User: A glutamate sits just where a strand gives way to a loop in the site on my target, the 2-isopropylmalate synthase LeuA allosteric (dimerisation) domain-containing protein from unclassified Armatimonadota.

The target sequence is: MAVERHFNASDIEAILCRLKGIIAVSVVADGSGDLTEIHVLASADRSPKQVVRDVESALMARLGYAIDHKKISVAQVEDGSVQYDHSRLKFSDVSISLNGSRTEATVRLAKDGAVYSGSASGTGSVSGQMKLIATATLRAIEDSGLASASMMLEDATEVIVSGRRVAVVVVNLVTDRGEDTLVGSAVIKQDVWKGVVNATLDAVNRRICALLD

The starting minibinder, of 69 residues, is: MSLELDARDYAWVEYEPGDHTIRVRARFSRDPRRIVDIRATAPSPEQLLRAARFALRVVAREARRRRRR

In silico complex, binder last:
């Protein structure tokens, strides 16, 4: 492939966090989207050079991206007492309440025995409720402190793909280095509200994995 | 060289410029019986300090989580 693609930091962090022996990853990009640094925390089972080669291979295999090894740093913990935690925020509860002409959505997410919540209010149309639930989900993610950036809902909608109802959520992520667009989807089985929460989590969860700090 | 993380946490830092390596040993007040030993390697001194800070932040958060159980 002759064309260099610009990938957001969260996609790269998500890919790298899945590698064996990697505990956490932090990726830094400049304003044009070019990667400037990758910081890796790994177990001490392999040498730093082996970790660098695994990172290079993963980015090439998954993204076709040739990273300069001079951008990669490796920290290793020699005591096995640090546990990986790849756990993600998970759906716990969603509720809708009506107060006059106003609708309020409340979403609760769980991680590691803690519960985080967010709410949003607006008009009560069906499409409006999907947007309120997605927004409330983003606020619950912000309540968790796992995302260091401002997130705003762009859209939440339902589409039909191969006869299946699918919730689709588009999120704008604003960082100190610019804007990024995240997209998530989830099949809607019986519970539209849960489908919207799951689509929102799908959009942002790989950023949460990479932000285990 | 040594770093003080907060009022009750302590870290000792050794820098080896020829090897581009920092070793950090840390004890966190929330898990005081455990000393965590971190070794970071990076191509430049600036990256090395950032790598060490990142690693220490992750380990400190894990130590806080253990105390909540």
């Amino acid at each position: 492939m002759a064309v260099e693609r610009h990938f957001n930091a969260s996609d790269i962090e998500a890919i790298l966090c899945r590698l064996k022996g990697i505990i956490a990853v932090s990726v830094v990009a400049d304003g044009s989207g070019d990667l400037t640094e990758i910081h890796v925390l790994a177990s001490a089972d392999r040498s730093p050079k082996q970790v660098v080669r695994d990172v290079e291979s993963a980015l090439m295999a998954r993204l076709g991206y040739a990273i300069d090894h001079k951008k990669i740093s490796v920290a290793q913990v020699e005591d096995g007492s640090v546990q990986y935690d790849h756990s993600r925020l998970k759906f716990s509860d969603v509720s809708i309440s009506l107060n006059g002409s106003r609708t309020e959505a409340t979403v609760r997410l769980a991680k590691d025995g803690a519960v985080y919540s967010g709410s949003a209010s607006g008009t009560g149309s069906v499409s409006g409720q999907m947007k309120l639930i997605a927004t409330a989900t983003l606020r619950a993610i912000e309540d968790s402190g796992l995302a260091s950036a401002s997130m705003m809902l762009e859209d939440a909608t339902e589409v039909i793909v191969s006869g299946r109802r699918v919730a689709v959520v588009v999120v704008n992520l604003v960082t100190d280095r610019g804007e990024d667009t995240l997209v998530g989807s989830a099949v809607i089985k019986q519970d539209v509200w849960k489908g919207v929460v799951n689509a929102t989590l799908d959009a942002v969860n790989r950023r949460i994995c990479a932000l285990l700090d | 060289m040594s770093l003080e993380l907060d009022a009750r946490d302590y870290a000792w830092v050794e820098y080896e410029p020829g090897d581009h390596t920092i070793r950090v040993r840390a004890r966190f007040s929330r898990d005081p019986r455990r000393i965590v030993d971190i070794r970071a390697t990076a191509p430049s001194p600036e990256q090395l300090l950032r790598a060490a800070r990142f690693a220490l932040r992750v380990v400190a958060r894990e130590a806080r989580r253990r105390r909540r159980r």

How do they meet?

Model: That glutamate is target Glu78. The binder's fourth strand pairs with the backbone of target Val74, Gln76 and Glu78, while its helix lies across the target's sheet. All structures and binding outcomes here are computed, not measured.

User: For the first step, do the binder substitutions Arg30Val, Asp37Pro and Leu48Ala compromise recognition?

Model: No, predicted recognition improves, making this design the incumbent, or best so far. Binder Asp37 holds a negative charge beside target Glu78. Proline removes it, keeps the backbone hydrogen bond and rests against target Glu78 and Asp79. Relieved repulsion is a plausible cause, though the other substitutions, which make no lasting contact, may contribute.

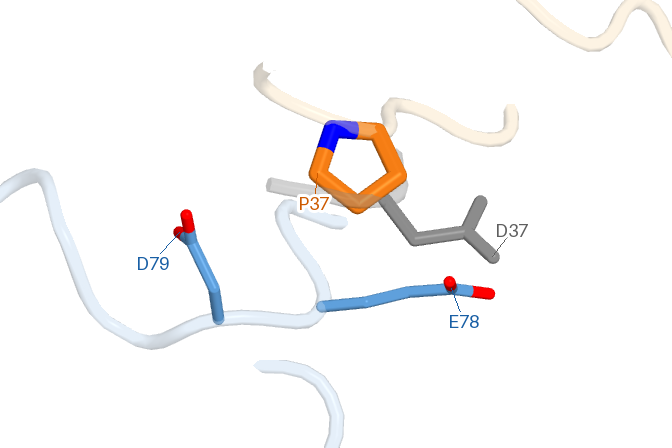
Binder Asp37Pro, with the old side chain gray, the new one orange, and target Glu78 and Asp79 blue. The close-ups each come from a single predicted structure, whose polar contacts are dashed; some don't hold up in repeat predictions, and the text doesn't count them.

User: Do Ile38Pro and Arg50Gln leave the target bound more firmly than the incumbent does?

Model: No, far less firmly by prediction, with no reliable placement of the binder. In the incumbent, Arg50 forms a salt bridge with target Glu37, which neutral glutamine cannot do. Binder Ile38 only grazes the target, but a second consecutive proline could distort the pairing strand.

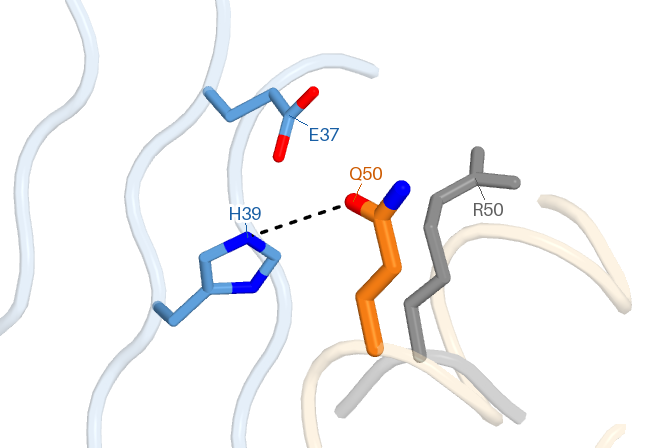
Binder Arg50Gln with target Glu37 and His39.

User: What do Trp12Glu, Pro37Asn and Arg66Gln do to binding?

Model: Nothing notable; predicted binding holds steady and the incumbent stays. Binder Asn37 loses proline's packing but keeps the backbone bond to target Glu78, suggesting that proline itself is dispensable. Binder Gln66 gives up a faint contact with target Ser81, and position 12 has no persistent contact either way.

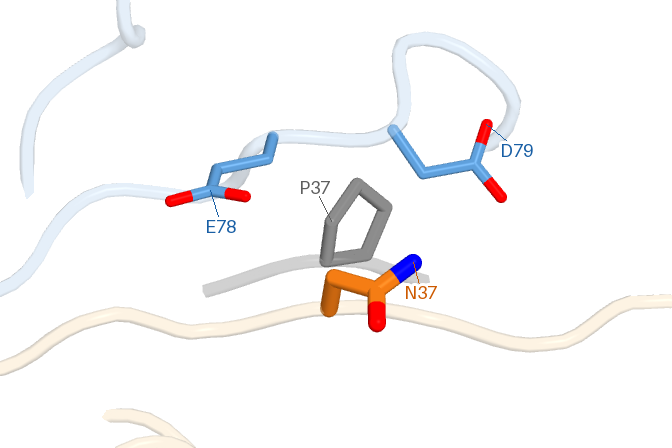
Binder Pro37Asn with target Glu78 and Asp79.

User: Is Ser2Leu with Thr41Val a gain or a loss?

Model: A predicted gain, and both are carried forward. Binder Val41, like threonine, lies against target Pro48 and bonds to the backbone of target Val74, while position 2 stays off the interface. Valine may suit the nonpolar proline ring better, but the unchanged contacts leave the gain unexplained.

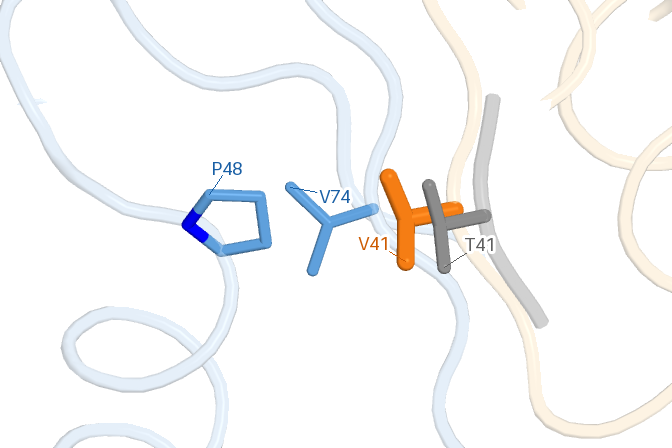
Binder Thr41Val with target Pro48 and Val74.

User: Summarise the binding consequence of Gln47Thr, Phe54Lys and Arg61Trp.

Model: Reduced binding is predicted. Binder Phe54 covers target Ala24, Val25, Ser26 and His39. Lysine keeps only the latter two, although it hydrogen-bonds to that serine and gains a salt bridge to target Asp213. Binder Thr47 loses hydrogen bonds to the backbone of target Lys70 and Lys71, and binder Trp61 trades one to target Leu212 for nearby packing. The new contacts apparently fail to repay the losses.

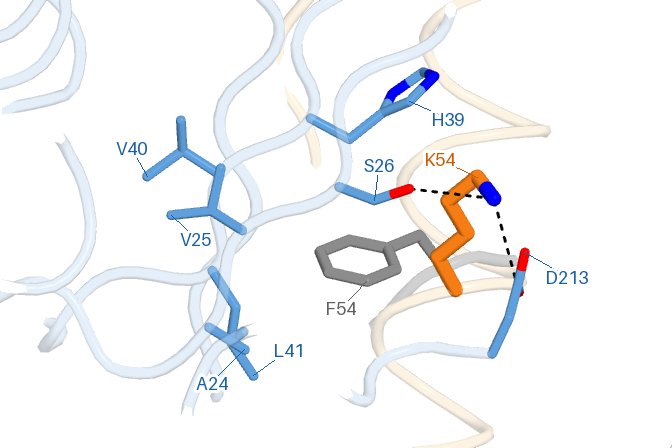
Binder Phe54Lys with target Ala24, Val25, Ser26, His39 and Asp213.

User: Could Val41His, Pro43Val and Arg69Glu cost the binder some grip?

Model: No, the modelled grip stays as before, and so does the incumbent. Binder His41 preserves valine's contacts, and Val43 still meets target Lys70. Binder Glu69 gains a hydrogen bond to target Tyr116, perhaps offsetting packing lost at binder Ala40 and Ala42.

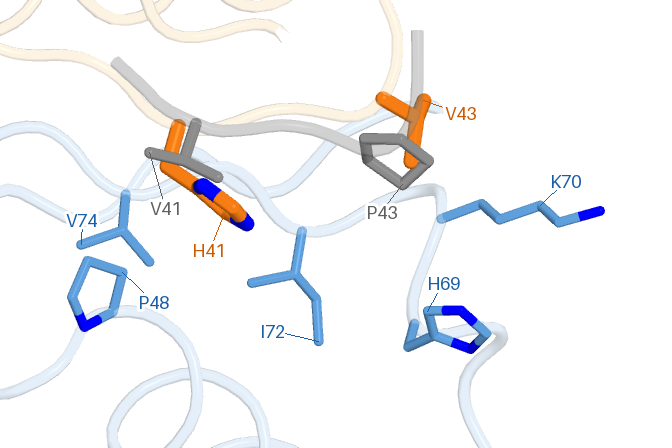
Binder Val41His and Pro43Val with target Pro48, Lys70 and Val74.

User: Do Pro43Leu, Arg50Leu and Arg61Leu compromise recognition?

Model: Yes, predicted recognition suffers badly. Binder Leu50 settles against target His39, giving up the salt bridge to target Glu37, and binder Leu61 loses the hydrogen bond to the backbone of target Leu212. Binder Arg34 also parts from target Asp79. Since position 43 still meets target Lys70, the lost polar links are the likelier cause.

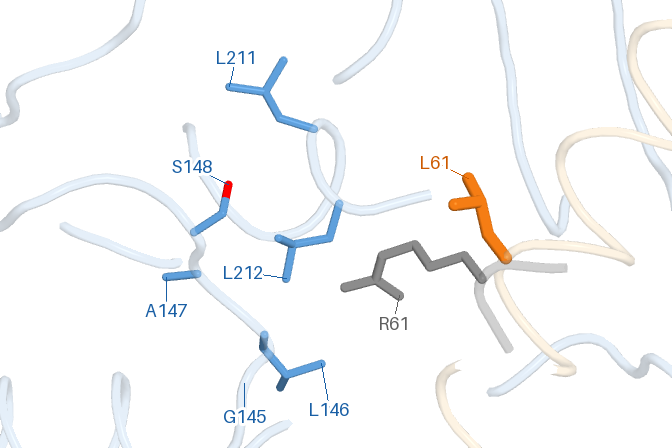
Binder Arg61Leu with target Gly145, Ser148 and Leu212.

User: Is the target held more firmly with Arg39Leu and Ala42Asp?

Model: No, far less firmly in the prediction, and the binder shifts. Its residue 39 now pairs with target Val74 instead of Gln76, its Pro37 leaves target Glu78, and its Asp42 loses alanine's contact with target Ser73. The strand seems to slip out of register, and either substitution could be responsible.

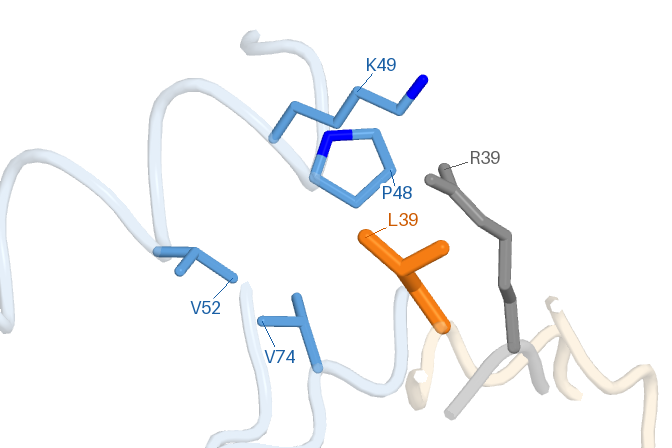
Binder Arg39Leu, with the old binder laid onto the new pose, beside target Pro48, Lys49 and Val74.

User: What do Arg23Tyr, Glu46Ala and Ala51Arg do to binding?

Model: They greatly weaken predicted binding, leaving no dependable model of the complex. Binder Ala51 lightly brushes target His39, Ser73 and Ala75, where arginine may not fit. Tyrosine also cannot reproduce the salt bridge from binder Arg23 to target Glu78. Binder Glu46 has no lasting contact to lose.

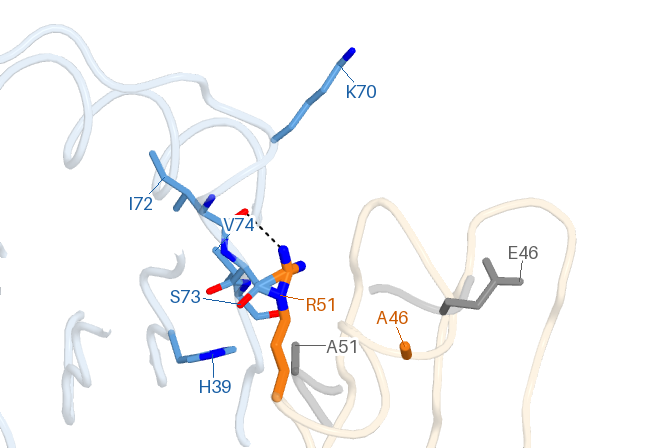
Binder Ala51Arg and Glu46Ala with target His39, Lys70 and Ser73.

User: Are Arg39Phe, Ala51Asp and Arg66Lys together a gain or a loss?

Model: A large predicted loss, with the binder's placement uncertain. Phenylalanine cannot make the side-chain hydrogen bond from binder Arg39 to target Gln76, and aspartate at 51 may bury a charge against the sheet. Lysine might also miss the bond from binder Arg66 to the backbone of target Ser81.

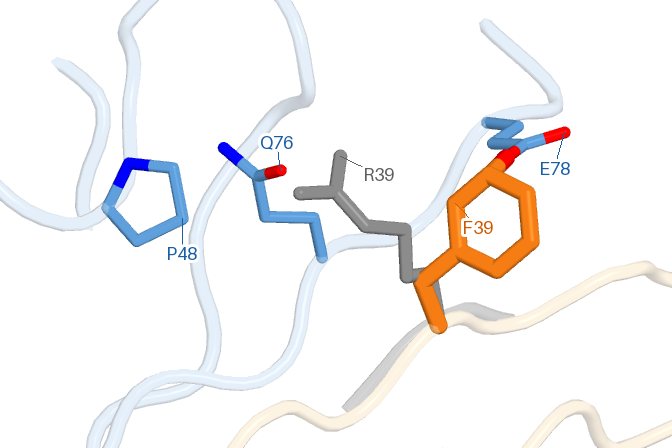
Binder Arg39Phe with target Pro48, Gln76 and Glu78.

User: Summarise the consequence of Arg23Tyr, Arg34Glu and Pro43Met.

Model: Sharply reduced binding is expected. The salt bridges from binder Arg23 to target Glu78 and from binder Arg34 to target Asp79 both vanish, as do hydrogen bonds to target Ser81. Binder Met43 still touches target Lys70, so the likelier reading is that the acidic loop prefers positive partners.

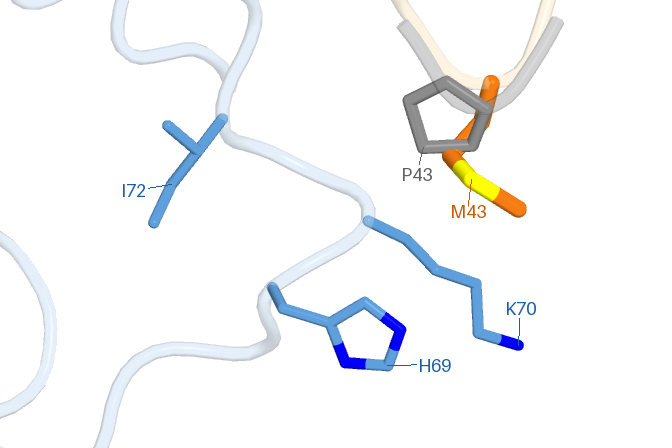
Binder Pro43Met with target His69, Lys70 and Ile72.

User: Could Arg50Tyr and Phe54Asp cost some grip?

Model: Yes, the predicted grip loosens drastically, and no trustworthy arrangement emerges. This step removes both the charge that pairs with target Glu37 and the ring that covers target Ala24 through Ser26. Aspartate would probably be costly to bury there, but the two effects cannot be separated.

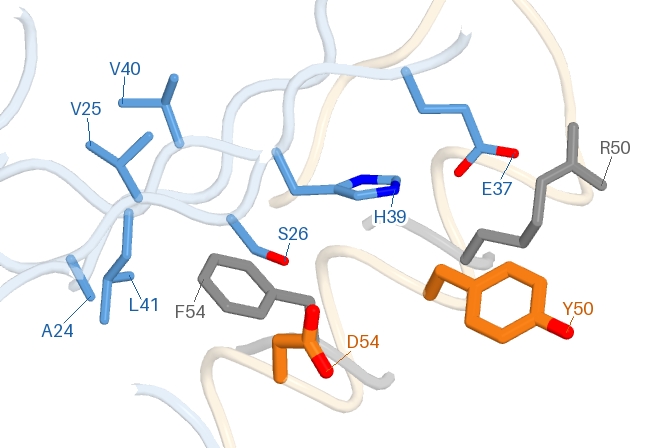
Binder Phe54Asp and Arg50Tyr with target Ala24, Val25, Ser26, Glu37 and His39.

User: Do Pro37His, Ile38His and Gln47Ile compromise recognition?

Model: Yes, computed recognition is severely compromised. Binder His37 keeps the backbone bond but loses packing with target Asp79, while binder His38 leans on target Val77. Binder Ile47 lies against target Glu37 and cannot supply glutamine's hydrogen bonds to the backbone of target Lys70 and Lys71, which may be the main cost.

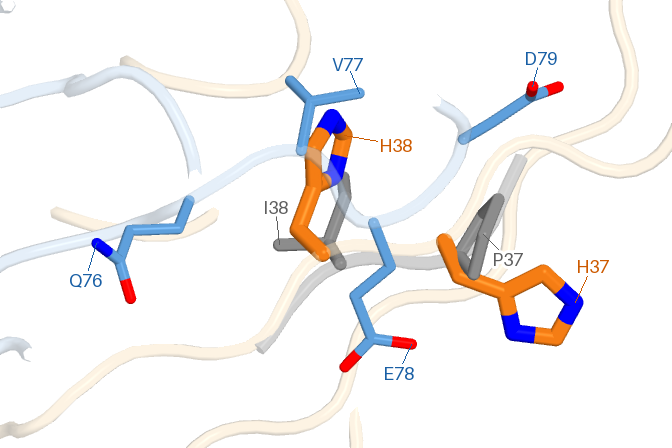
Binder Pro37His and Ile38His with target Gln76, Val77, Glu78 and Asp79.

User: Do Pro37Gln, Gln47Thr and Val59Phe leave the target bound more firmly?

Model: No, much less firmly, as modelled. Binder Gln37 adds a hydrogen bond to target Glu78, but binder Thr47 again loses its hold on the target backbone. Binder Phe59 contacts target Leu41 and Val77 instead of Val82. Its bulk may drive the accompanying shift of the binder, in which the salt bridge to target Asp79 breaks.

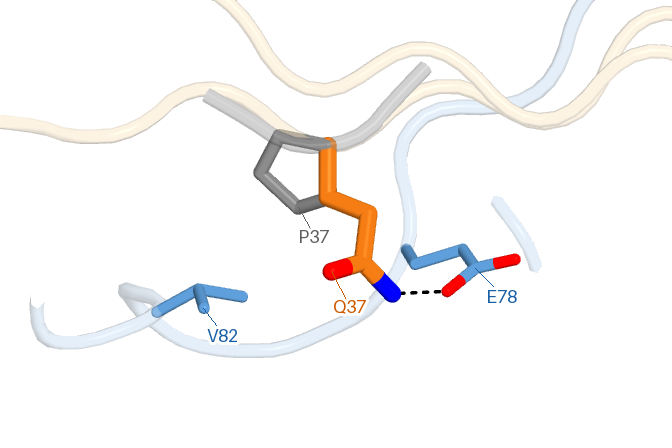
Binder Pro37Gln, with the old binder laid onto the new pose, beside target Glu78 and Val82.

User: What do Pro37Asp, Val41Thr and Val59Ala do to binding?

Model: They weaken predicted binding. Two restore starting residues, with binder Asp37 again placing like charge beside target Glu78, while the shortened Ala59 scarcely reaches target Val82. The binder moves, and its Arg23 loses its salt bridge. This fits repulsion at position 37 without isolating it.

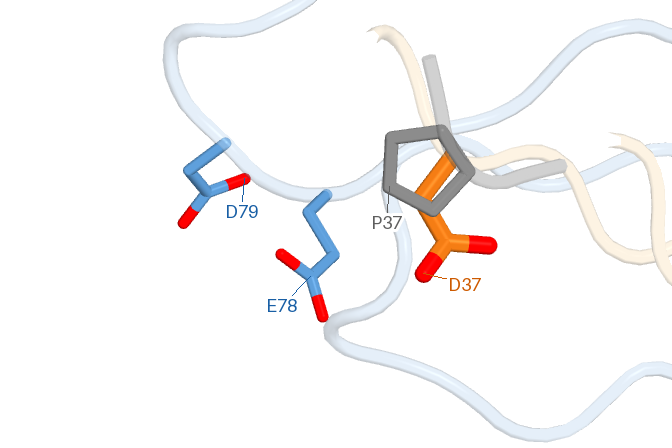
Binder Pro37Asp with target Glu78 and Asp79.

User: Is the variant with Pro43Ala, Ala51Gly and Ala60Gly a gain or a loss?

Model: A computed gain, and it replaces the incumbent from the fourth step. Binder Ala43 still meets target Lys70, binder Gly51 still skims target His39, Ser73 and Ala75, and position 60 stays off the interface. Glycine at 51 might let the helix sit closer, but the contacts reveal no cause.

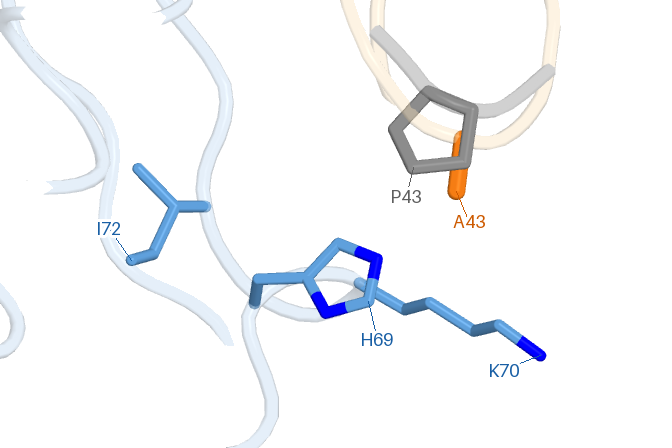
Binder Pro43Ala with target His69, Lys70 and Ile72.

User: Summarise the consequence of Ala40Ile and Arg66Gln.

Model: Essentially unaltered binding is predicted, so neither is kept. Binder Ile40 rests on target Ala75 as alanine does, suggesting room for a larger side chain. Binder residues 34 and 66 lose a hydrogen bond and a light contact, respectively, with target Ser81, while binder Gln47 gains packing against target Ser73.

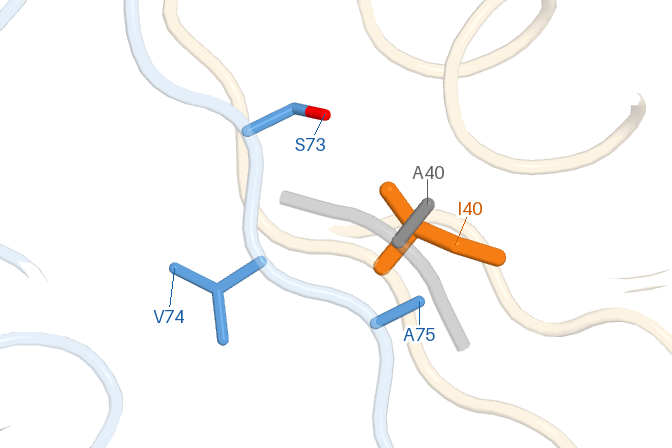
Binder Ala40Ile with target Ser73, Val74 and Ala75.

User: Which design is best overall?

Model: The incumbent from the sixteenth step, which carries Ser2Leu, Arg30Val, Asp37Pro, Thr41Val, Pro43Ala, Leu48Ala, Ala51Gly and Ala60Gly. Its interface is confidently modelled, and its predicted binding is far better than the starting design's.

Its sequence is: MLLELDARDYAWVEYEPGDHTIRVRARFSVDPRRIVPIRAVAASPEQALRGARFALRVVGREARRRRRR

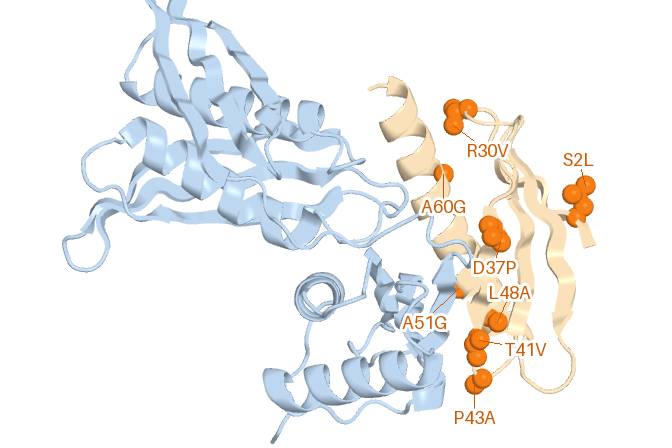
The final complex, with the target pale blue, the binder pale orange and side chains that differ from the start as orange spheres.

User: What does this target want from a binder?

Model: Every step combines substitutions, so preferences at single positions are inferences. The predictions favor a binder strand whose positions 37, 39 and 41 pair with target Glu78, Gln76 and Val74. That means proline or asparagine at 37, arginine at 39, and valine or histidine at 41. They also favor binder arginines at 23 and 34, beside the target's acidic loop.

On the binder's helix, they favor Gln47 for bonding to the target backbone, Arg50 opposite target Glu37, and aromatic Phe54 over the sheet. Valine at 59 suits target Val82, arginine at 61 reaches target Leu212, and position 51 fares best as glycine or alanine. Binder positions 40, 43 and 66 appear more tolerant.

The predictions disfavor negative charge beside the target's acidic loop, a second proline in the pairing strand, bulk or charge at binder position 51, and charged replacements for binder Phe54.